A nanobody against a DUF2470 domain-containing protein from Entotheonella

The starting design was a 123-residue nanobody that set its CDRs and part of its framework against a largely helical face of the target, a DUF2470 domain-containing protein from Entotheonella.

Target sequence: MTDNRFDPETERYMVDYMNQNHSASVYWYARTYGDLWDAENASMLSIDKEGMELNVEMPDGERQIRIVFDHVLEDDDDAQSTLIEMSMKAREIIMNRAEQRRQEAG

Starting nanobody: QVQLVETGGGLVQAGGSLRLSCVASGGTLGIRIMGWFRQAPGKERDFVAGIRWFSGSTYYQDSVKGRFTISRDNAKNTVYLQMNSLKPEDTAVYYCKAERYTSGRPGDTEDVWGRGTLVTVSS

Modelled complex:
């Protein structure tokens, strides 16, 4: 039976690091990959080798969502590189959407 | 374009303590490992201690285990080396090093080095 969890202390460290130092990225994940464009804030609750759980603050209350990775993470190096790539892609999605909405308004 | 600045070096008596600091600036999400190396005059640069940036796992050269502690402050993007029970053979220039991802792809990394801070342990 495959265990797709990180060691609990390692997981806690990863979650705390993302929330403390990269909260903007977590917010971007919720808006883009979570398709929650009116989200006001987000935080990471947990991470495993298949995905991550986010708490998302919406105008009408809090919502918990799961974002699934496009592969099963091999180790902490793969987790970090995957989150970096996801952050870069989310930023591009956000910027493209913002430009498209300006063109539609103008 | 991570940049590293070390501080905290100086002269200390044998048996004393020092804490080195290394402040990282730039794209710190991409740092894989940060650590400390040291180089005594006429010697090769040797590994001292390292910390995996994302997971927090730590590693030590055998000769410093139990005496040195590597840690970090995420809010300040700073890595510390607490050096206790210092010996004259710990005298060296201590360099901070960061290994960072260059393109977001696994396995594509580069090393970034600080300019070093001198530690002198007198007997």
């Amino acid at each position: 039976m495959t265990d797709n969890r990180f060691d609990p202390e390692t997981e806690r460290y990863m979650v705390d690091y993302m929330n403390q130092n990269h909260s903007a990225s977590v917010y971007w994940y919720a808006r883009t990959y979570g398709d929650l464009w009116d989200a006001e804030n987000a935080s990471m609750l947990s991470i495993d080798k298949e995905g991550m759980e986010l708490n998302v603050e919406m105008p009408d209350g809090e919502r918990q969502i799961r974002i699934v990775f496009d592969h099963v993470l091999e180790d902490d190096d793969d987790a970090q590189s995957t989150l970096i790539e996801m952050s870069m892609k989310a930023r591009e999605i956000i910027m493209n959407r913002a430009e498209q909405r300006r063109q539609e308004a103008g | 374009q991570v940049q590293l600045v070390e501080t905290g070096g100086g002269l200390v008596q044998a048996g004393g303590s020092l804490r080195l600091s290394c402040v990282a600036s730039g794209g710190t999400l991409g740092i894989r490992i940060m650590g400390w190396f040291r180089q005594a005059p006429g010697k090769e640069r040797d590994f001292v201690a390292g910390i995996r940036w994302f997971s927090g796992s730590t590693y030590y050269q055998d000769s410093v285990k139990g005496r040195f502690t590597i840690s970090r402050d995420n809010a300040k993007n700073t890595v510390y080396l607490q050096m206790n029970s210092l010996k004259p053979e710990d005298t060296a220039v201590y360099y901070c090093k960061a290994e960072r991802y260059t393109s977001g792809r696994p396995g594509d990394t580069e090393d970034v080095w600080g300019r070093g801070t001198l530690v002198t342990v007198s007997s």

All structures and binding effects described here were computed, not measured. Numbering is sequential along each chain and follows no antibody scheme.

CDR2 sat at the heart of the interface. Its F54 lay among target M14, Y17, M18, A79, Q80 and L83, while its W53 packed against target Y17 and hydrogen-bonded to it. Nearby, the target's acidic pair, D76 and D77, was met by binder R32, R52 and S55. CDR1 also reached target H22, Q80 and I84, CDR3 rested on target Q80 and S81, and framework R72 and N74 lay along target Y13, Y17 and N21. Each step was made on the best design so far, called the reference, and compared with it.

1. R32->A in CDR1 was predicted to diminish binding. The arginine had packed against target D77 and formed a salt bridge with it, and with alanine the nanobody could not be placed reliably. A methyl group has neither the reach nor the charge to pair with an aspartate, which probably accounted for the loss.

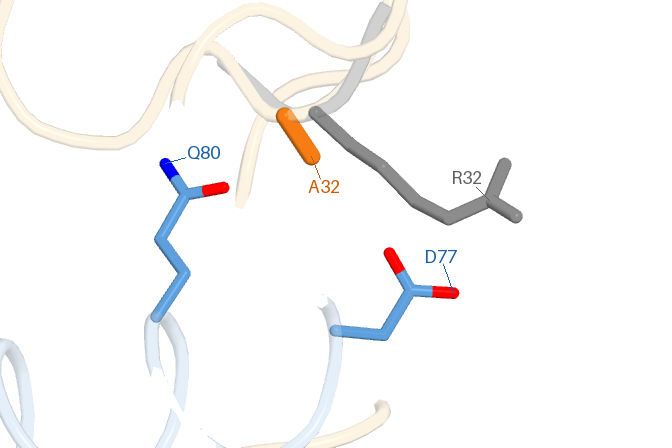
R32->A near target D77 and Q80, with the old side chain in gray, the new one in orange and target residues in blue. The close-ups each come from a single predicted structure, whose polar contacts are dashed; some don't hold up in repeat predictions, and the text doesn't count them.

2. L29->G + F54->L was computed to be unfavorable. In CDR1, L29 had leaned on target H22 and I84, its backbone hydrogen-bonded to Q80, while F54 had filled the largely nonpolar pocket between the target's helices. Both substitutions removed hydrophobic surface, but no dependable pose emerged and the cost could not be divided between them.

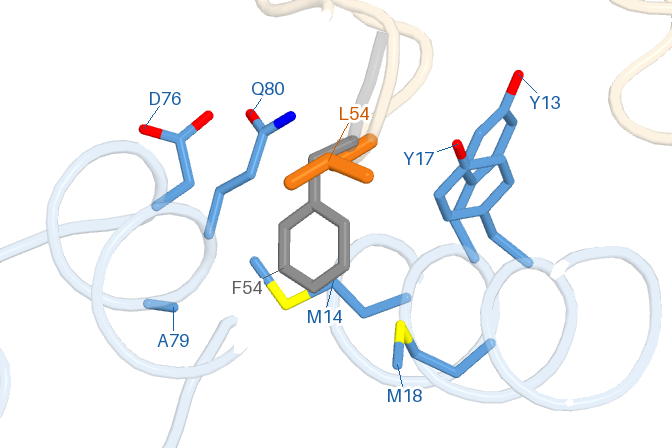
F54->L laid onto the earlier pose, among target residues including M14, Y17, M18 and A79.

3. With S55->R in CDR2, the nanobody was predicted to bind worse. Serine had fitted against target D76 and hydrogen-bonded to it. An arginine beside an aspartate might look attractive, yet the variant had no well-defined binding mode. The site may simply have been too cramped for so long a side chain.

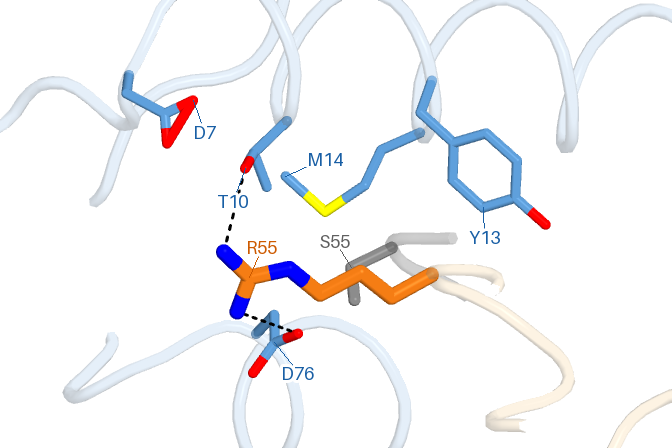
S55->R with target D7, T10, Y13, M14 and D76.

4. S55->R + G56->L was expected to give a weaker binder. The pair replaced the serine touching target D76 and added bulk at a CDR2 glycine that had only grazed target Y13. The resulting pose was uncertain. Since the arginine was already unfavorable alone, this step showed only that leucine did not rescue it.

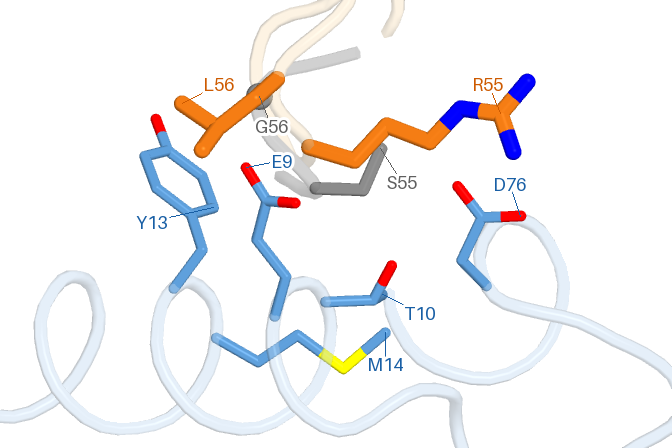
S55->R + G56->L beside target E9, T10, Y13, M14 and D76.

5. R52->G in CDR2 was predicted to be harmful. R52 had formed salt bridges with target D76 and D77, and without it no convincing complex was found. Glycine presumably left the acidic pair short of a positive partner, and it may also have loosened the loop carrying F54.

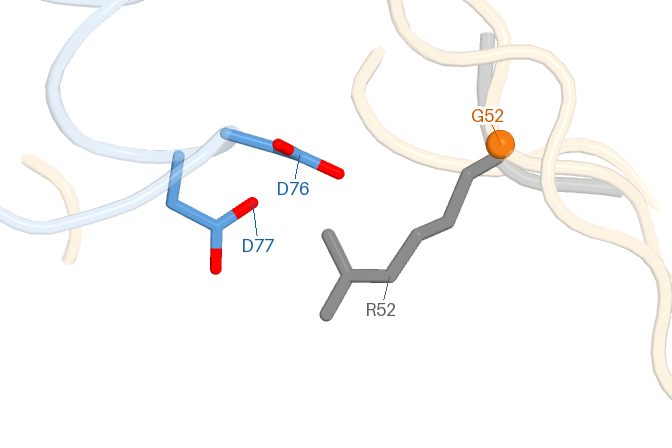
R52->G opposite target D76 and D77.

6. The combination R52->G + F54->Y was computed to be unfavorable. It gave up the same salt bridges and added a hydroxyl to the ring that had sat against target M14, M18 and L83. Burying a hydroxyl without a partner is generally costly. However, the geometry was unresolved and R52->G had been unfavorable by itself, so tyrosine's own effect remained unknown.

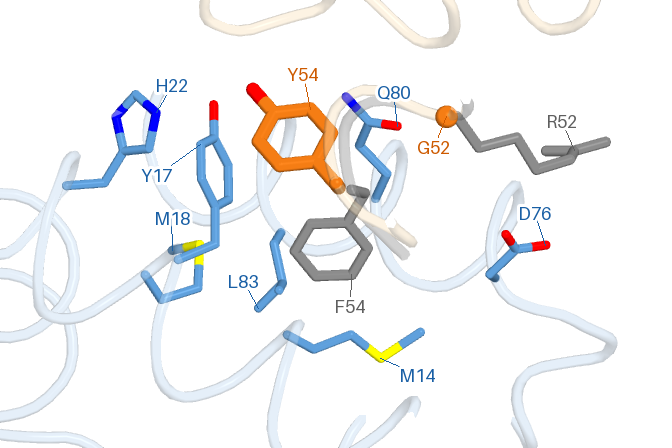
R52->G + F54->Y laid onto the earlier pose, with target residues including M14, Y17, M18, D76 and L83.

7. F54->S was predicted to diminish binding. A small polar side chain replaced the ring that had spanned from target M14, Y17 and M18 across to A79, Q80 and L83, and the nanobody lost its clear placement. This substitution isolated position 54, and it suggested that filling the pocket helped hold the complex together.

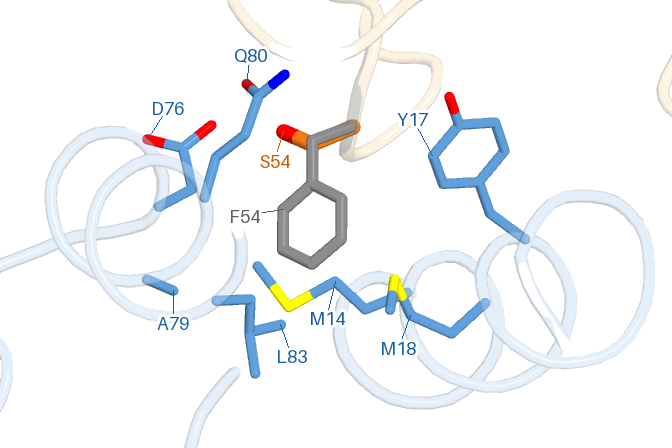
F54->S laid onto the earlier pose, surrounded by target M14, Y17, M18, D76, A79, Q80 and L83.

8. The R52->S + S55->Q variant was predicted to bind worse. Serine at 52 could not supply the charge that had engaged target D76 and D77, and glutamine at 55 needed more room than the serine that had touched D76. Either could have contributed, and there was no trustworthy pose to distinguish them. The starting design remained the reference.

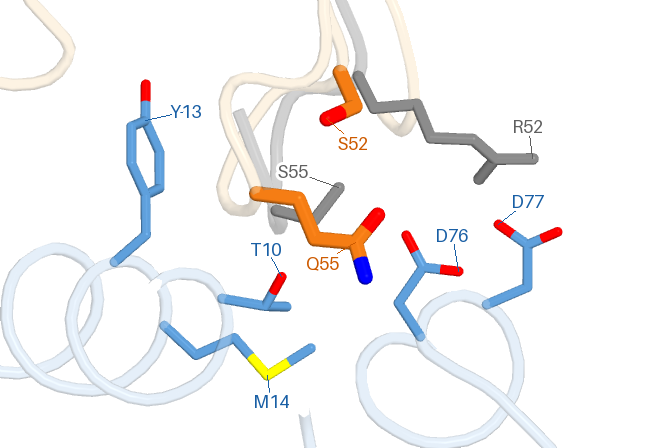
R52->S + S55->Q laid onto the earlier pose, near target T10, Y13, M14, D76 and D77.

9. S55->A was predicted to boost binding, and this design became the reference. Alanine kept the packing against target D76 but gave up the hydrogen bond, so that bond was evidently dispensable here. The result fitted a preference for a small residue at 55, although the contacts did not explain why alanine came out ahead.

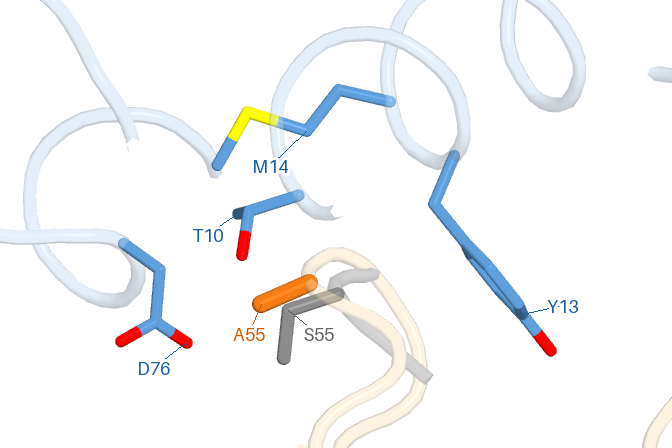
S55->A with target T10, Y13, M14 and D76.

10. R32->L + G56->L was expected to give a much weaker binder. Leucine at 32 could not reproduce the salt bridge to target D77, while leucine at 56 put a branched side chain where glycine had just brushed target Y13. The variant had no reliable orientation on the target. The lost charge echoed step 1, but the share due to each substitution was unknown.

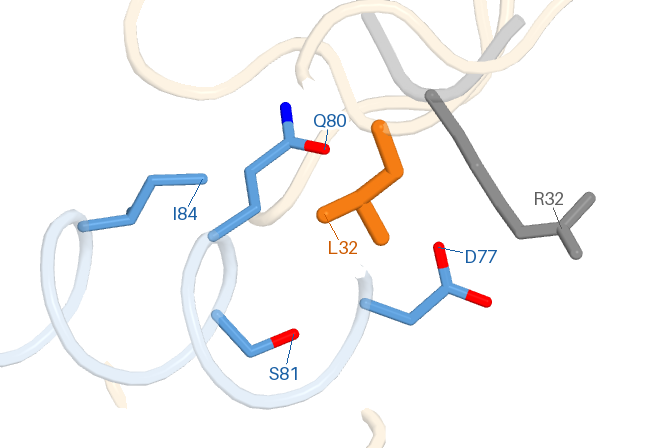
R32->L near target D77, Q80, S81 and I84.

11. G56->D was computed to be strongly unfavorable. The glycine's faint contact with target Y13 hardly explained so large an effect, and the variant offered no credible structure to inspect. There may have been little room for a side chain, or the loop may have needed a backbone conformation that glycine adopts easily. Repulsion from nearby target E9 could have added to the cost.

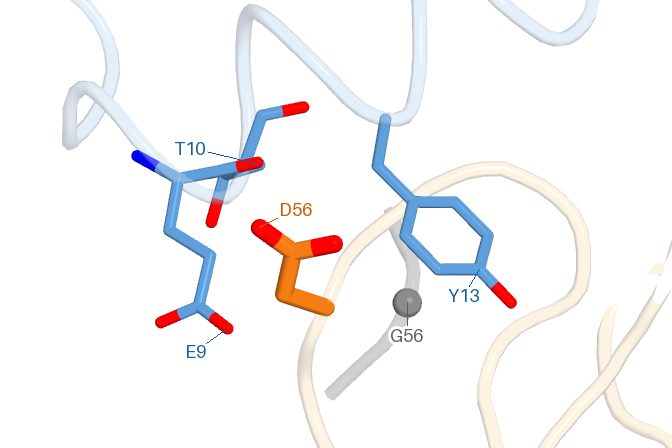
G56->D laid onto the earlier pose, beside target E9, T10 and Y13.

12. With A55->Y + G56->N, the design was predicted to bind far worse. The small residues next to target D76 and Y13 both grew, and the binding mode became uncertain. Neither replacement was charged, so crowding or a distorted CDR2 turn seemed the simplest explanation shared with the earlier enlargements at these positions.

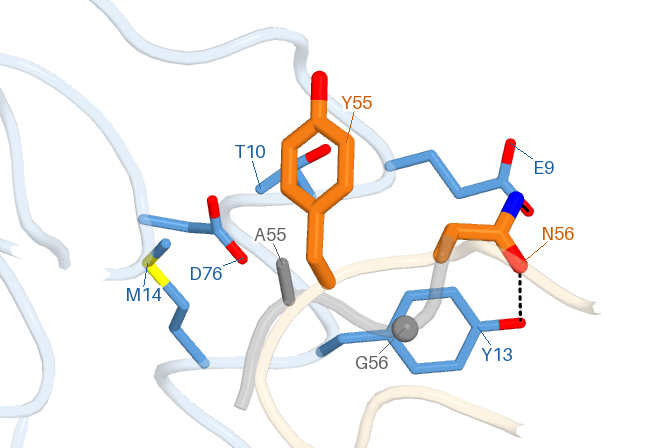
A55->Y + G56->N with target E9, T10, Y13, M14 and D76.

13. R52->K + W53->F was predicted to boost binding greatly, and both substitutions were carried into the new reference. Lysine kept the salt bridges to target D76 and D77, and phenylalanine still packed against target Y17, though without tryptophan's hydrogen bond. Elsewhere, binder F54 gained a backbone-to-backbone hydrogen bond with target M14, and binder Y101 gained packing on target I84. In CDR1, L29 lost its contact with target H22 and its backbone bond to Q80, and R32 lost its packing on target D77. Smaller side chains of similar chemistry may have let CDR2 seat more comfortably, but neither substitution was tested alone.

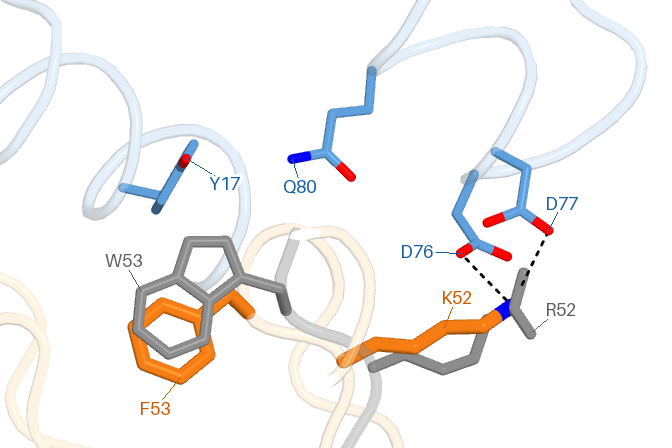
R52->K + W53->F facing target Y17, D76, D77 and Q80.

14. K52->Y + F54->W was predicted to be very harmful. Tyrosine removed the charge paired with target D76 and D77, while tryptophan enlarged the residue that had occupied the pocket and bonded to the backbone of target M14. No clear pose remained. Lost electrostatic pairing would fit the other neutral replacements at 52, and an overfilled pocket was also possible.

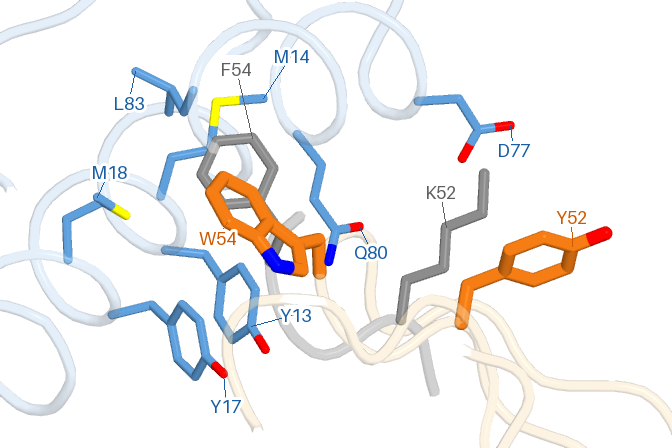
K52->Y + F54->W among target Y13, M14, Y17, M18, D77, Q80 and L83.

15. P106->S in CDR3 was predicted to be harmless but brought no clear gain, so the reference kept its proline. That proline had only skimmed target S81, and serine made no persistent contact. Binder R105 picked up a salt bridge with target D70 and packing on E85, and binder L29 reached target M88. These added contacts did not amount to better predicted binding.

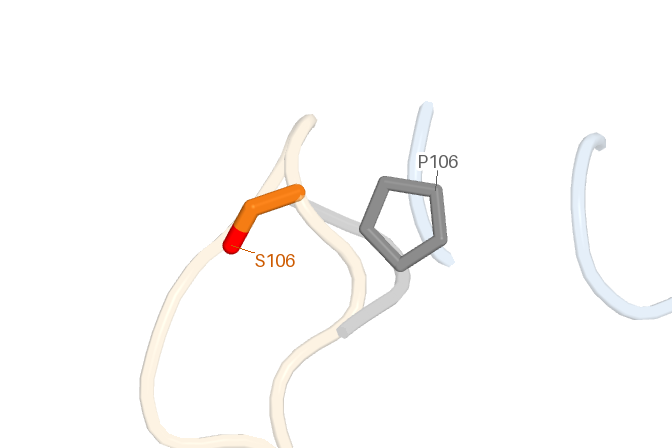
P106->S with the old binder laid onto the new pose and no target residue close enough to be drawn.

16. T28->I + A55->S was computed to be favorable and became the reference. Serine restored the hydrogen bond to target D76 and kept the packing there, whereas position 28 in CDR1 had no lasting target contact as either residue. Framework R72 shifted its packing from target Y13 to Y17 and gained a hydrogen bond to target N21. Binder N77 lost its own bond to N21, and the backbone bond between binder F54 and target M14 disappeared. Because alanine had outperformed serine in step 9, the restored bond could not simply be credited. Isoleucine may have acted indirectly, or the preference at 55 may have changed once K52 and F53 were in place.

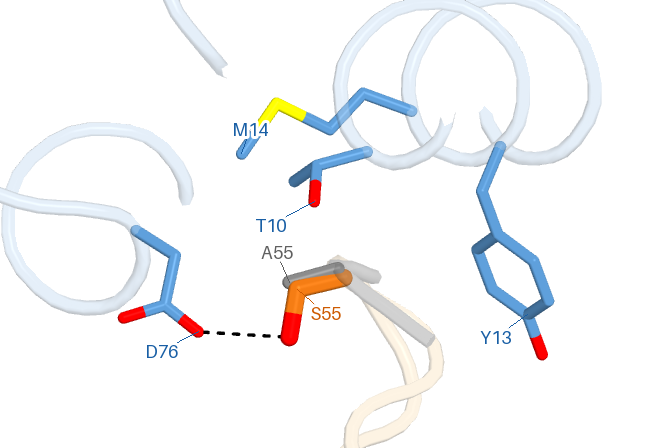
A55->S beside target T10, Y13, M14 and D76.

The design from step 16 was the best overall and was expected to be a much stronger binder than the start, with a confidently modelled interface. It carried T28->I + R52->K + W53->F, position 55 having returned to serine.

Final nanobody: QVQLVETGGGLVQAGGSLRLSCVASGGILGIRIMGWFRQAPGKERDFVAGIKFFSGSTYYQDSVKGRFTISRDNAKNTVYLQMNSLKPEDTAVYYCKAERYTSGRPGDTEDVWGRGTLVTVSS

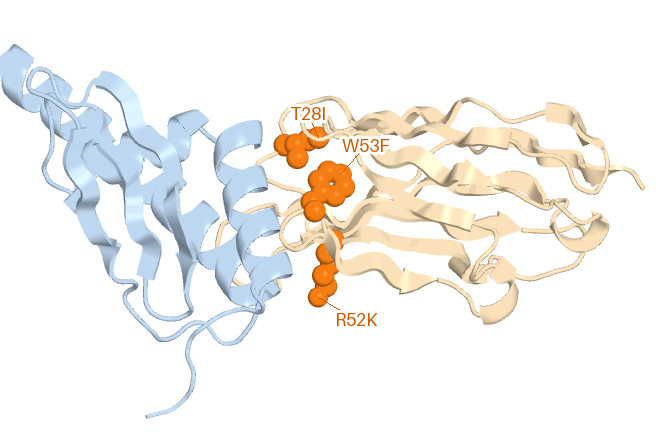
The whole final complex, with the target in pale blue, the binder in pale orange and the side chains that differ from the start as orange spheres.

Against this target, the predictions favored a hydrophobic anchor flanked by positive charge. Phenylalanine at binder position 54 suited the pocket lined by target M14, Y17, M18, A79, Q80 and L83. Basic residues at 32 and 52 matched target D76 and D77, and an aromatic ring at 53 covered target Y17, with R32, K52 and F53 the best combination seen. The adjoining turn did best with serine or alanine at 55 and glycine at 56.

Around that core, binder L29, I31 and Y101 engaged the target helix bearing Q80 and I84, and framework R72 and N74 engaged the one bearing Y17 and N21, though none was tested individually. Position 106 tolerated serine, and isoleucine at 28 was favored only as part of a pair. The predictions argued against removing the charge at 32 or 52, putting larger side chains at 55 or 56, and shrinking F54 to serine. Leucine, tyrosine and tryptophan at 54 also appeared only in designs predicted to bind worse, although each came with a second substitution.